Interviewer: The target is a thioredoxin fold domain-containing protein from Alphaproteobacteria.

Target sequence: MITRRDFSLAALAAGASLPLALPRAASAATLGDDGLYKQDWFVESFLDLGDDLAEAQAAGKHFVVMFEQGGCPFCRKTHEVNLEREDYLPWMKENFAIVQLDLFGARETTDFDGEAMEERALGRRWLVNFTPTILFFPPNADAVAGKTGREAEIARIQGYLPPFYFYHFFEWVRSGAYQSEGFQRYANDRVNQLRDKGVETEDWRLS

Starting minibinder: MIKTYKIPIENAVILSDKPGNMLILAKYEGKDLIFSKSAEDGKMRYLDGDKVYPVLKYEEKEDEDGQYLEIEVEL

Predicted starting complex, target first:
Amino acid sequence: MITRRDFSLAALAAGASLPLALPRAASAATLGDDGLYKQDWFVESFLDLGDDLAEAQAAGKHFVVMFEQGGCPFCRKTHEVNLEREDYLPWMKENFAIVQLDLFGARETTDFDGEAMEERALGRRWLVNFTPTILFFPPNADAVAGKTGREAEIARIQGYLPPFYFYHFFEWVRSGAYQSEGFQRYANDRVNQLRDKGVETEDWRLS
Amino acid sequence: MIKTYKIPIENAVILSDKPGNMLILAKYEGKDLIFSKSAEDGKMRYLDGDKVYPVLKYEEKEDEDGQYLEIEVEL
């Protein structure tokens, strides 16, 4: 006879999971009321980006901003393909804090220099004119203080980057390799290593 | 010889690995094309293995079928 405690414990285990308790298996991206695809592990933010970066730094993570828009096919593809890859997704969750912004949004944001503006104005200020656009920042709050995000950014991806290159772009940032070499060389070396094993990038999986 | 590529924007991705740099990865007629612009001289190049060709013209355009890149290369 199953007790009410067993039912309550099962409900708590299923319904009360924190990031450290149980990963949610195969959480497909869901379309939000704002027309953007949602990932439950993206940062819930008040959109003070300096505070968000400082919080990411304290957690040992790199800070990333992703600009999207409603009806964006490549945003959908990034969420449904790249961000559903079970081979590297746990690594991404451990190492990156991602804030999602709407390129045409009206929520108030605060840039790293302390200036407040709507999402759409921030996108213009950072010269974002495509979605998805993914922007990477230094891991240290001191490195961005008093700068616009445009001045502070390490690198960006505009458009859809297939999983092999997408993962290695994130790795190139996380490893610190961006400080000593460009992504083209970093990626080419890894393509060559893969091809020496007879594997095409389209078939690549993180092992 | 001069070749002009018309690349639908959905078939390209544009990367910036520092200010003024641009790396374009594109699919065109079943081939992977790589174009690179250096911040040091502001010039774009077509990279075909070990061969490097000058890009004479780069434009982002739109027609009734959507947005595309027009890239003119001297082969």

Designer: All structures here are computed, and whether a change strengthens, weakens or preserves binding is predicted rather than measured.

Interviewer: If the binder carried I to V at position 9, would it bind more strongly?

Designer: No, predicted binding stays about the same. Either side chain rests against target F130 from a binder loop, so the extra carbon seems dispensable. The starting design remains the current lead.

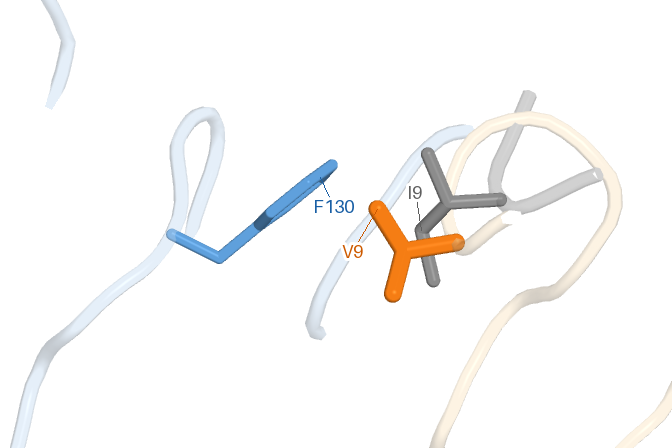
I to V at binder position 9 beside target F130, with the old side chain gray, the new one orange and target residues blue. Here and below, any dashes link polar atoms that lie close in one sampled model; only those that persist from model to model count as bonds in the text.

Interviewer: What does Q to Y at position 67 do?

Designer: It leaves predicted binding essentially unchanged, and isn't kept. Glutamine only grazes target F130, whereas tyrosine lies against N129 and F130. But the binder shifts and its V13 leaves target Y160, perhaps cancelling the gain.

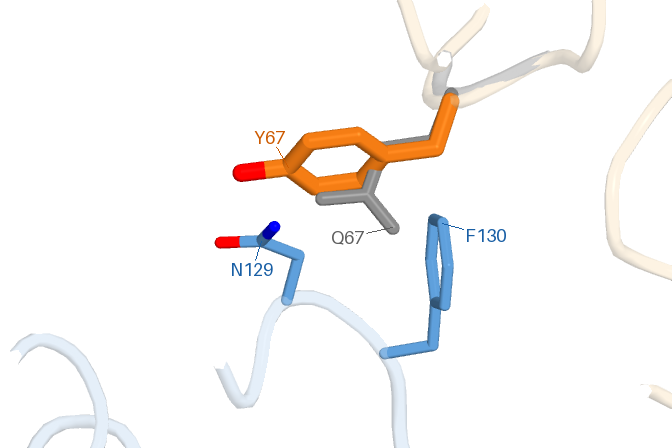
Q to Y at position 67 near target N129 and F130, with the old binder overlaid on the new pose.

Interviewer: After L to Q at position 15, how well does it bind?

Designer: Probably far less well, with no reliable placement on the target. The leucine sits on a binder strand against target I157, L161, F169 and F183. A polar amide is presumably a poor match for that hydrophobic patch.

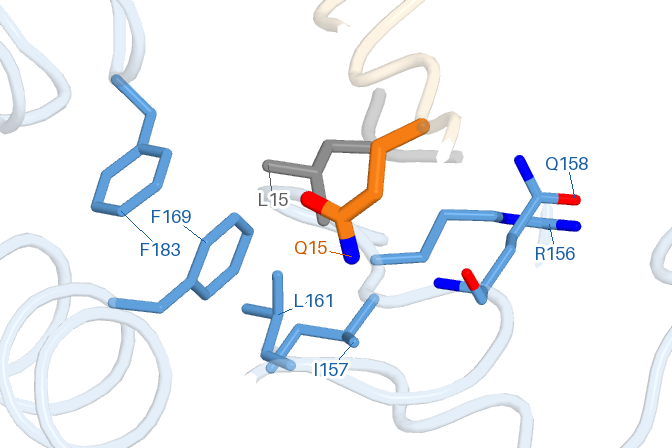
L to Q at position 15, with target I157, L161, F169 and F183.

Interviewer: Are V to L at position 13, S to T at 16 and E to M at 60 together expected to enhance or reduce affinity?

Designer: They're expected to reduce it sharply, leaving the pose uncertain. In the current lead, V13 touches target G159, Y160 and L161, S16 hydrogen-bonds backbone to backbone with target R156, and E60 has no consistent contact. Disturbing the strand bearing 13 and 16 is plausible, but no substitution can be singled out.

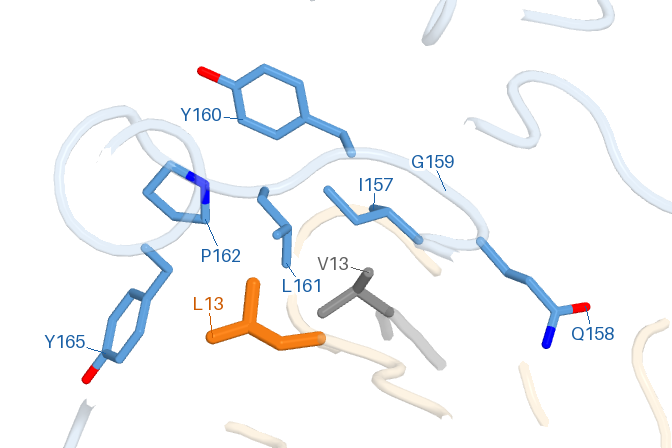
V to L at position 13, with target G159, Y160 and L161.

Interviewer: Would L to V at position 23 strengthen binding?

Designer: Yes, greatly in the prediction, making this the current lead. Both residues meet target Q184, but the binder repositions. Its K27 gains a salt bridge to target E202, D32 a hydrogen bond to Y165, and D17 contact with F183. Binder I9 and E10 leave target F130 and F74, and I14 loses its backbone bond to Q158. The shorter, strand-friendly valine may allow a better seating.

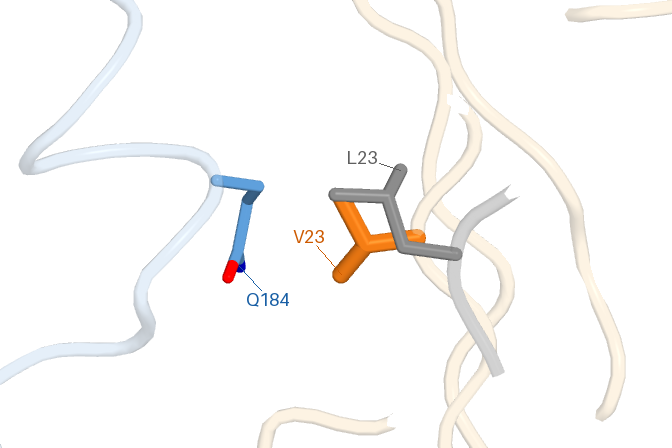
L to V at position 23 beside target Q184.

Interviewer: Explain what S to E at position 16 does.

Designer: It enhances predicted binding, and joins V23 in the current lead. Glutamate retains the backbone bond to target R156 and adds a salt bridge to R150, which apparently outweighs sitting near the negative E153.

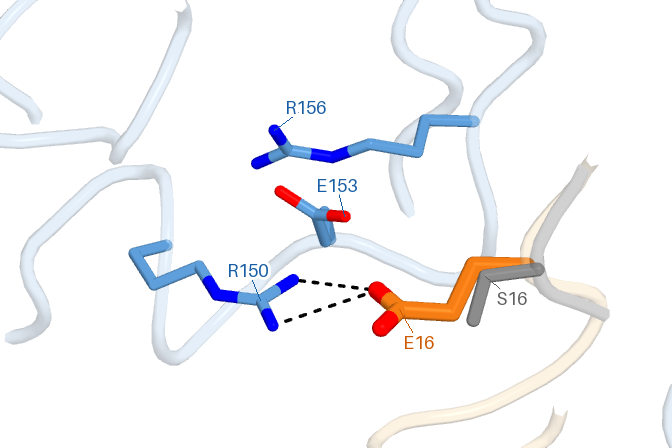
S to E at position 16, with target R150, E153 and R156.

Interviewer: How well does it bind after I to R at position 9?

Designer: Probably much less well. I9 now has no persistent contact, while arginine reaches target F130 and hydrogen-bonds to the Q158 backbone. The binder shifts, recovering some starting contacts, but its K27 loses a salt bridge to target E200 and D32 stops resting against T201. That looks like a poor exchange.

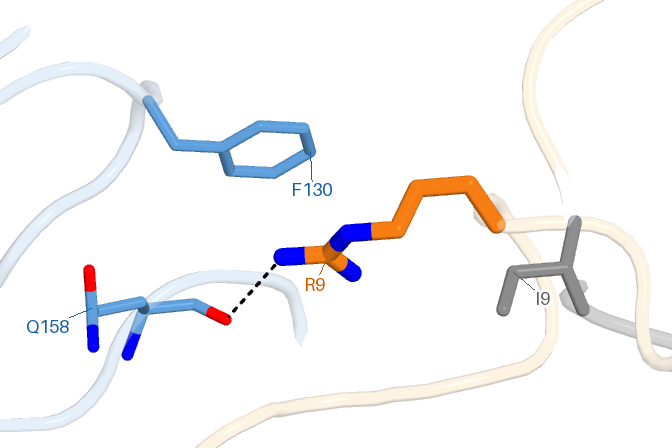
I to R at position 9, with target F130 and Q158.

Interviewer: Is L to K at position 47 expected to enhance or reduce affinity?

Designer: To reduce it greatly. Leucine lies against Q184 and N188 on a target helix, and lysine keeps only Q184. Binder residues 13 to 15 gain contacts, but salt bridges from binder K27 to E200 and D48 to R195 disappear. I infer that this spot prefers an uncharged side chain.

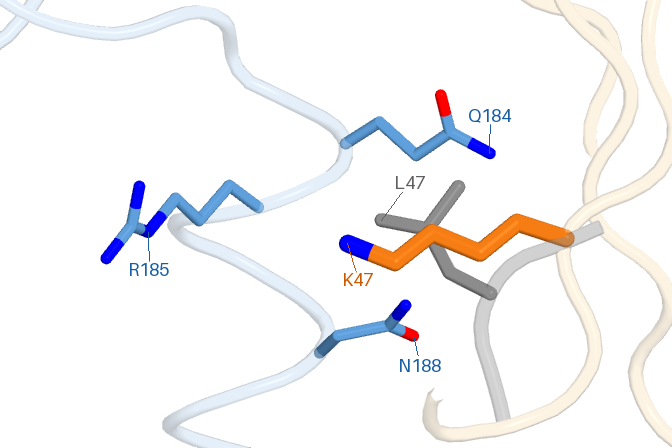
L to K at position 47, with target Q184, R185 and N188.

Interviewer: Would M to F at position 44 make binding stronger?

Designer: No, predicted binding is about the same, and the current lead stands. Neither residue stays in touch with the target. Binder D48 loses its salt bridge to target R195, at no evident cost.

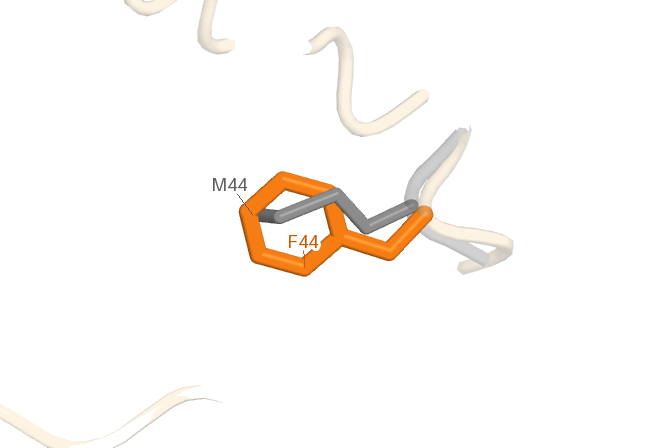
M to F at position 44, with no target residue near enough to draw.

Interviewer: What does L to Y at position 47 do?

Designer: It leaves predicted binding roughly unchanged, so leucine stays. Tyrosine covers target Q184 and N188 too, and adds a hydrogen bond to Q184. Preserving that packing seems to matter more than the extra bond.

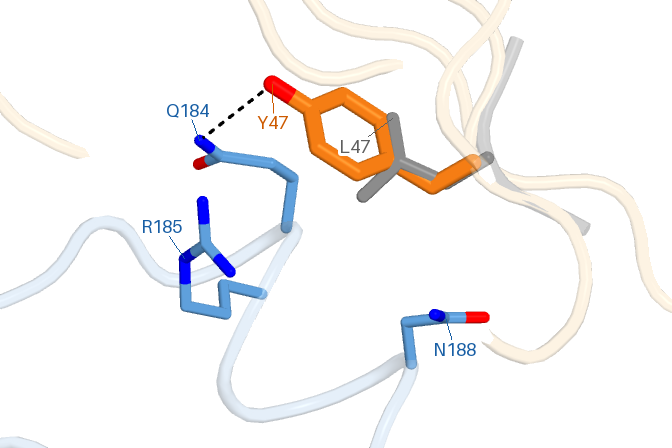
L to Y at position 47, with target Q184, R185 and N188.

Interviewer: After L to Y at position 15, E to T at 16 and K to H at 27, how well does it bind?

Designer: Probably far less well, and no dependable pose emerges. Tyrosine might crowd target L161, F169 and F183, where leucine fits. Threonine cannot replace the salt bridge to target R150, and histidine is a poor substitute in those to E200 and E202. This design can't separate the effects.

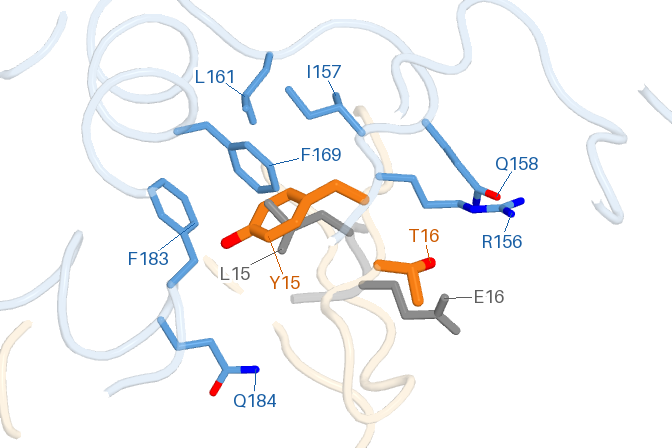
L to Y at position 15 and E to T at 16, with target R156, L161, F169 and F183.

Interviewer: Is L to K at position 25 expected to enhance or reduce affinity?

Designer: To reduce it severely. Leucine rests on target Y165, while lysine finds no lasting partner. The binder slides toward its starting contacts, losing both K27 salt bridges and the D32 bond to target Y165. That hydrophobic contact may hold the favored pose in place.

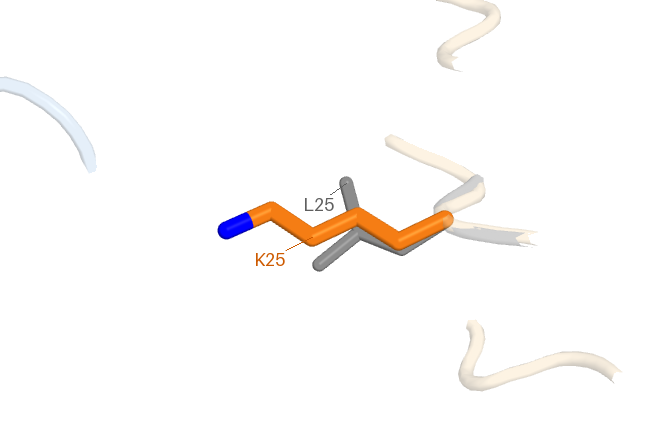
L to K at position 25, with the old binder overlaid on the new pose and no target residue near enough to draw.

Interviewer: Would L to Q at position 15, D to E at 32 and L to F at 47 strengthen binding?

Designer: No, predicted binding weakens instead. Glutamine still touches target L161 and F169 but loses F183. Glutamate keeps the hydrogen bonds to target Y165 and T201 and reaches V191, while phenylalanine preserves contact with Q184 and N188. The binder's D48 salt bridge also goes. Glutamine is suspect given its earlier result, but isn't isolated here.

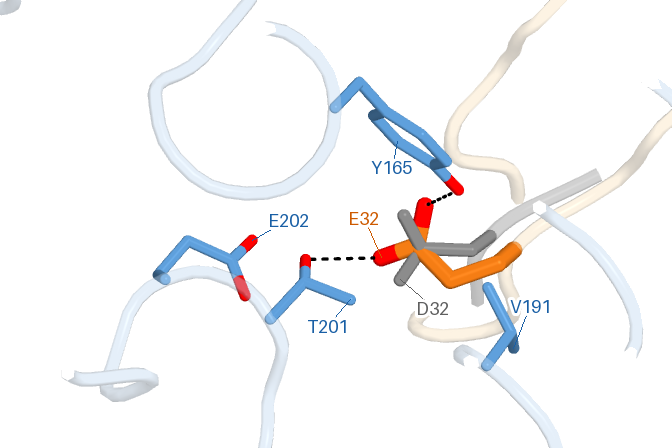
D to E at position 32, with target Y165, V191, T201 and E202.

Interviewer: Explain what D to E at position 32, S to A at 36 and L to Y at 47 do together.

Designer: They impair predicted binding. Glutamate again keeps its hydrogen bonds, and alanine touches target Q184 as serine does. Tyrosine now misses target N188, and binder G49 loses a backbone bond to N192. Tyrosine alone is neutral, which points to the other substitutions or the combination.

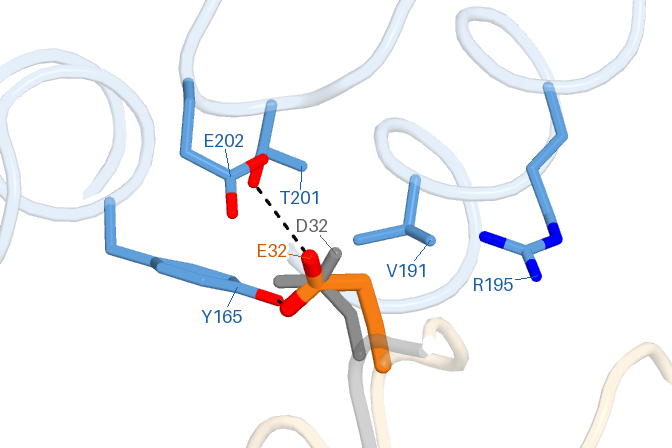
D to E at position 32, with target Y165, V191, R195, T201 and E202.

Interviewer: How well does it bind after P to K at position 19, K to V at 31 and D to F at 48?

Designer: Probably better, and all three enter the current lead. Phenylalanine replaces the salt bridge to target R195 with packing, which arginine's long, flat-ended side chain suits. Position 31 only brushes R195 either way, and 19 loses a marginal contact with target I154. Binder K18 gains hydrogen bonds to the backbone of target E151 and E153, while E16 loses its R150 and R156 bonds and its unfavorable proximity to E153. The credit can't be assigned to one substitution.

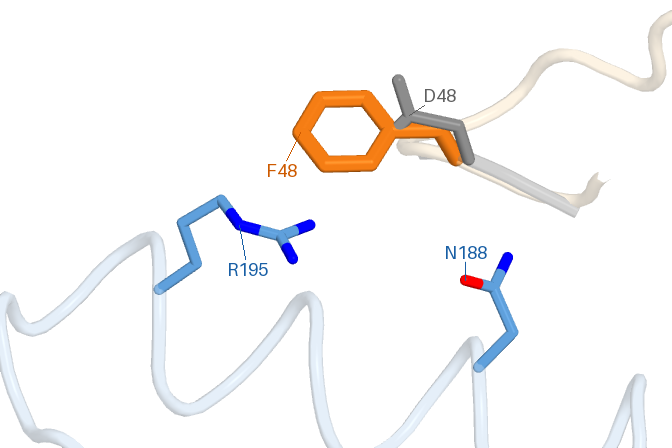
D to F at position 48, with target N188 and R195.

Interviewer: Is K to H at position 27 expected to enhance or reduce affinity?

Designer: To reduce it greatly. Lysine forms salt bridges with target E200 and E202 and a hydrogen bond with T201. Histidine, shorter and mostly neutral, scarcely reaches E202, so length and positive charge both seem important.

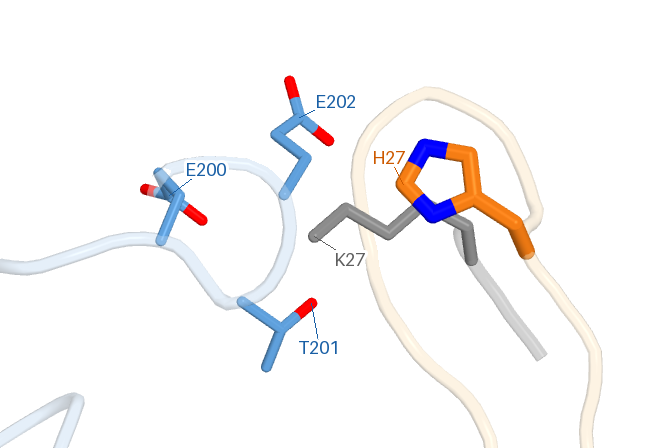
K to H at position 27, with target E200, T201 and E202.

Interviewer: Would V to E at position 23 strengthen binding?

Designer: No, predicted binding becomes far weaker. Glutamate still meets target Q184, but the binder adopts a different pose. That contact alone doesn't explain the loss. With leucine also inferior to valine, the position appears to need something small and nonpolar.

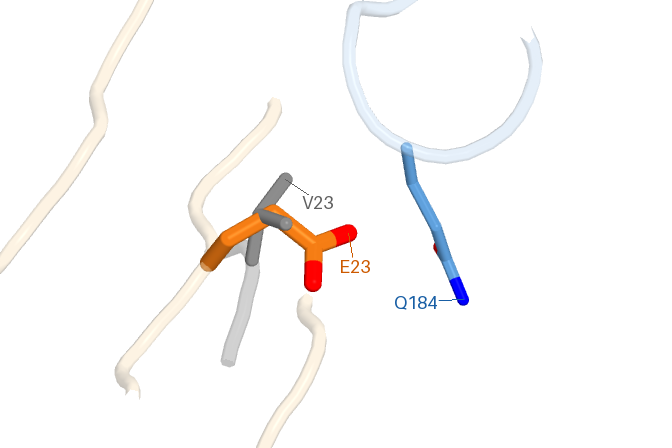
V to E at position 23 beside target Q184.

Interviewer: Which design is best overall?

Designer: The one carrying V23, E16, K19, V31 and F48. It is predicted to bind far better than the start, with a confidently modelled interface.

Its sequence is: MIKTYKIPIENAVILEDKKGNMVILAKYEGVDLIFSKSAEDGKMRYLFGDKVYPVLKYEEKEDEDGQYLEIEVEL

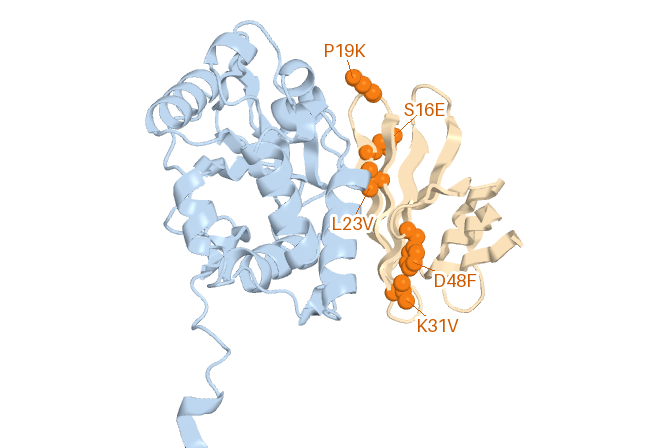
The final complex, with the target pale blue, the binder pale orange and side chains that differ from the start as orange spheres.

Interviewer: What does this target want from a binder?

Designer: The predictions favor hydrophobic side chains along the binder's strands: L15 against target I157, F169 and F183, V13 against L161, and L25 against Y165. Facing the target helix around Q184 and N188, they favor a compact valine at 23 and leucine or tyrosine at 47, alongside binder I34 and S36.

At the edges, they favor a long, positive K27 for target E200 and E202, with binder D32 hydrogen-bonding to Y165 and T201. Binder F48 against target R195 and K18 bonding to the backbone of E151 and E153 belong to the best design, though neither is tested alone.

They disfavor glutamine at binder position 15, glutamate at 23, lysine at 25 or 47, and histidine at 27. Reaching for target F130 brings no predicted gain, and with arginine at 9 it comes with a much poorer pose.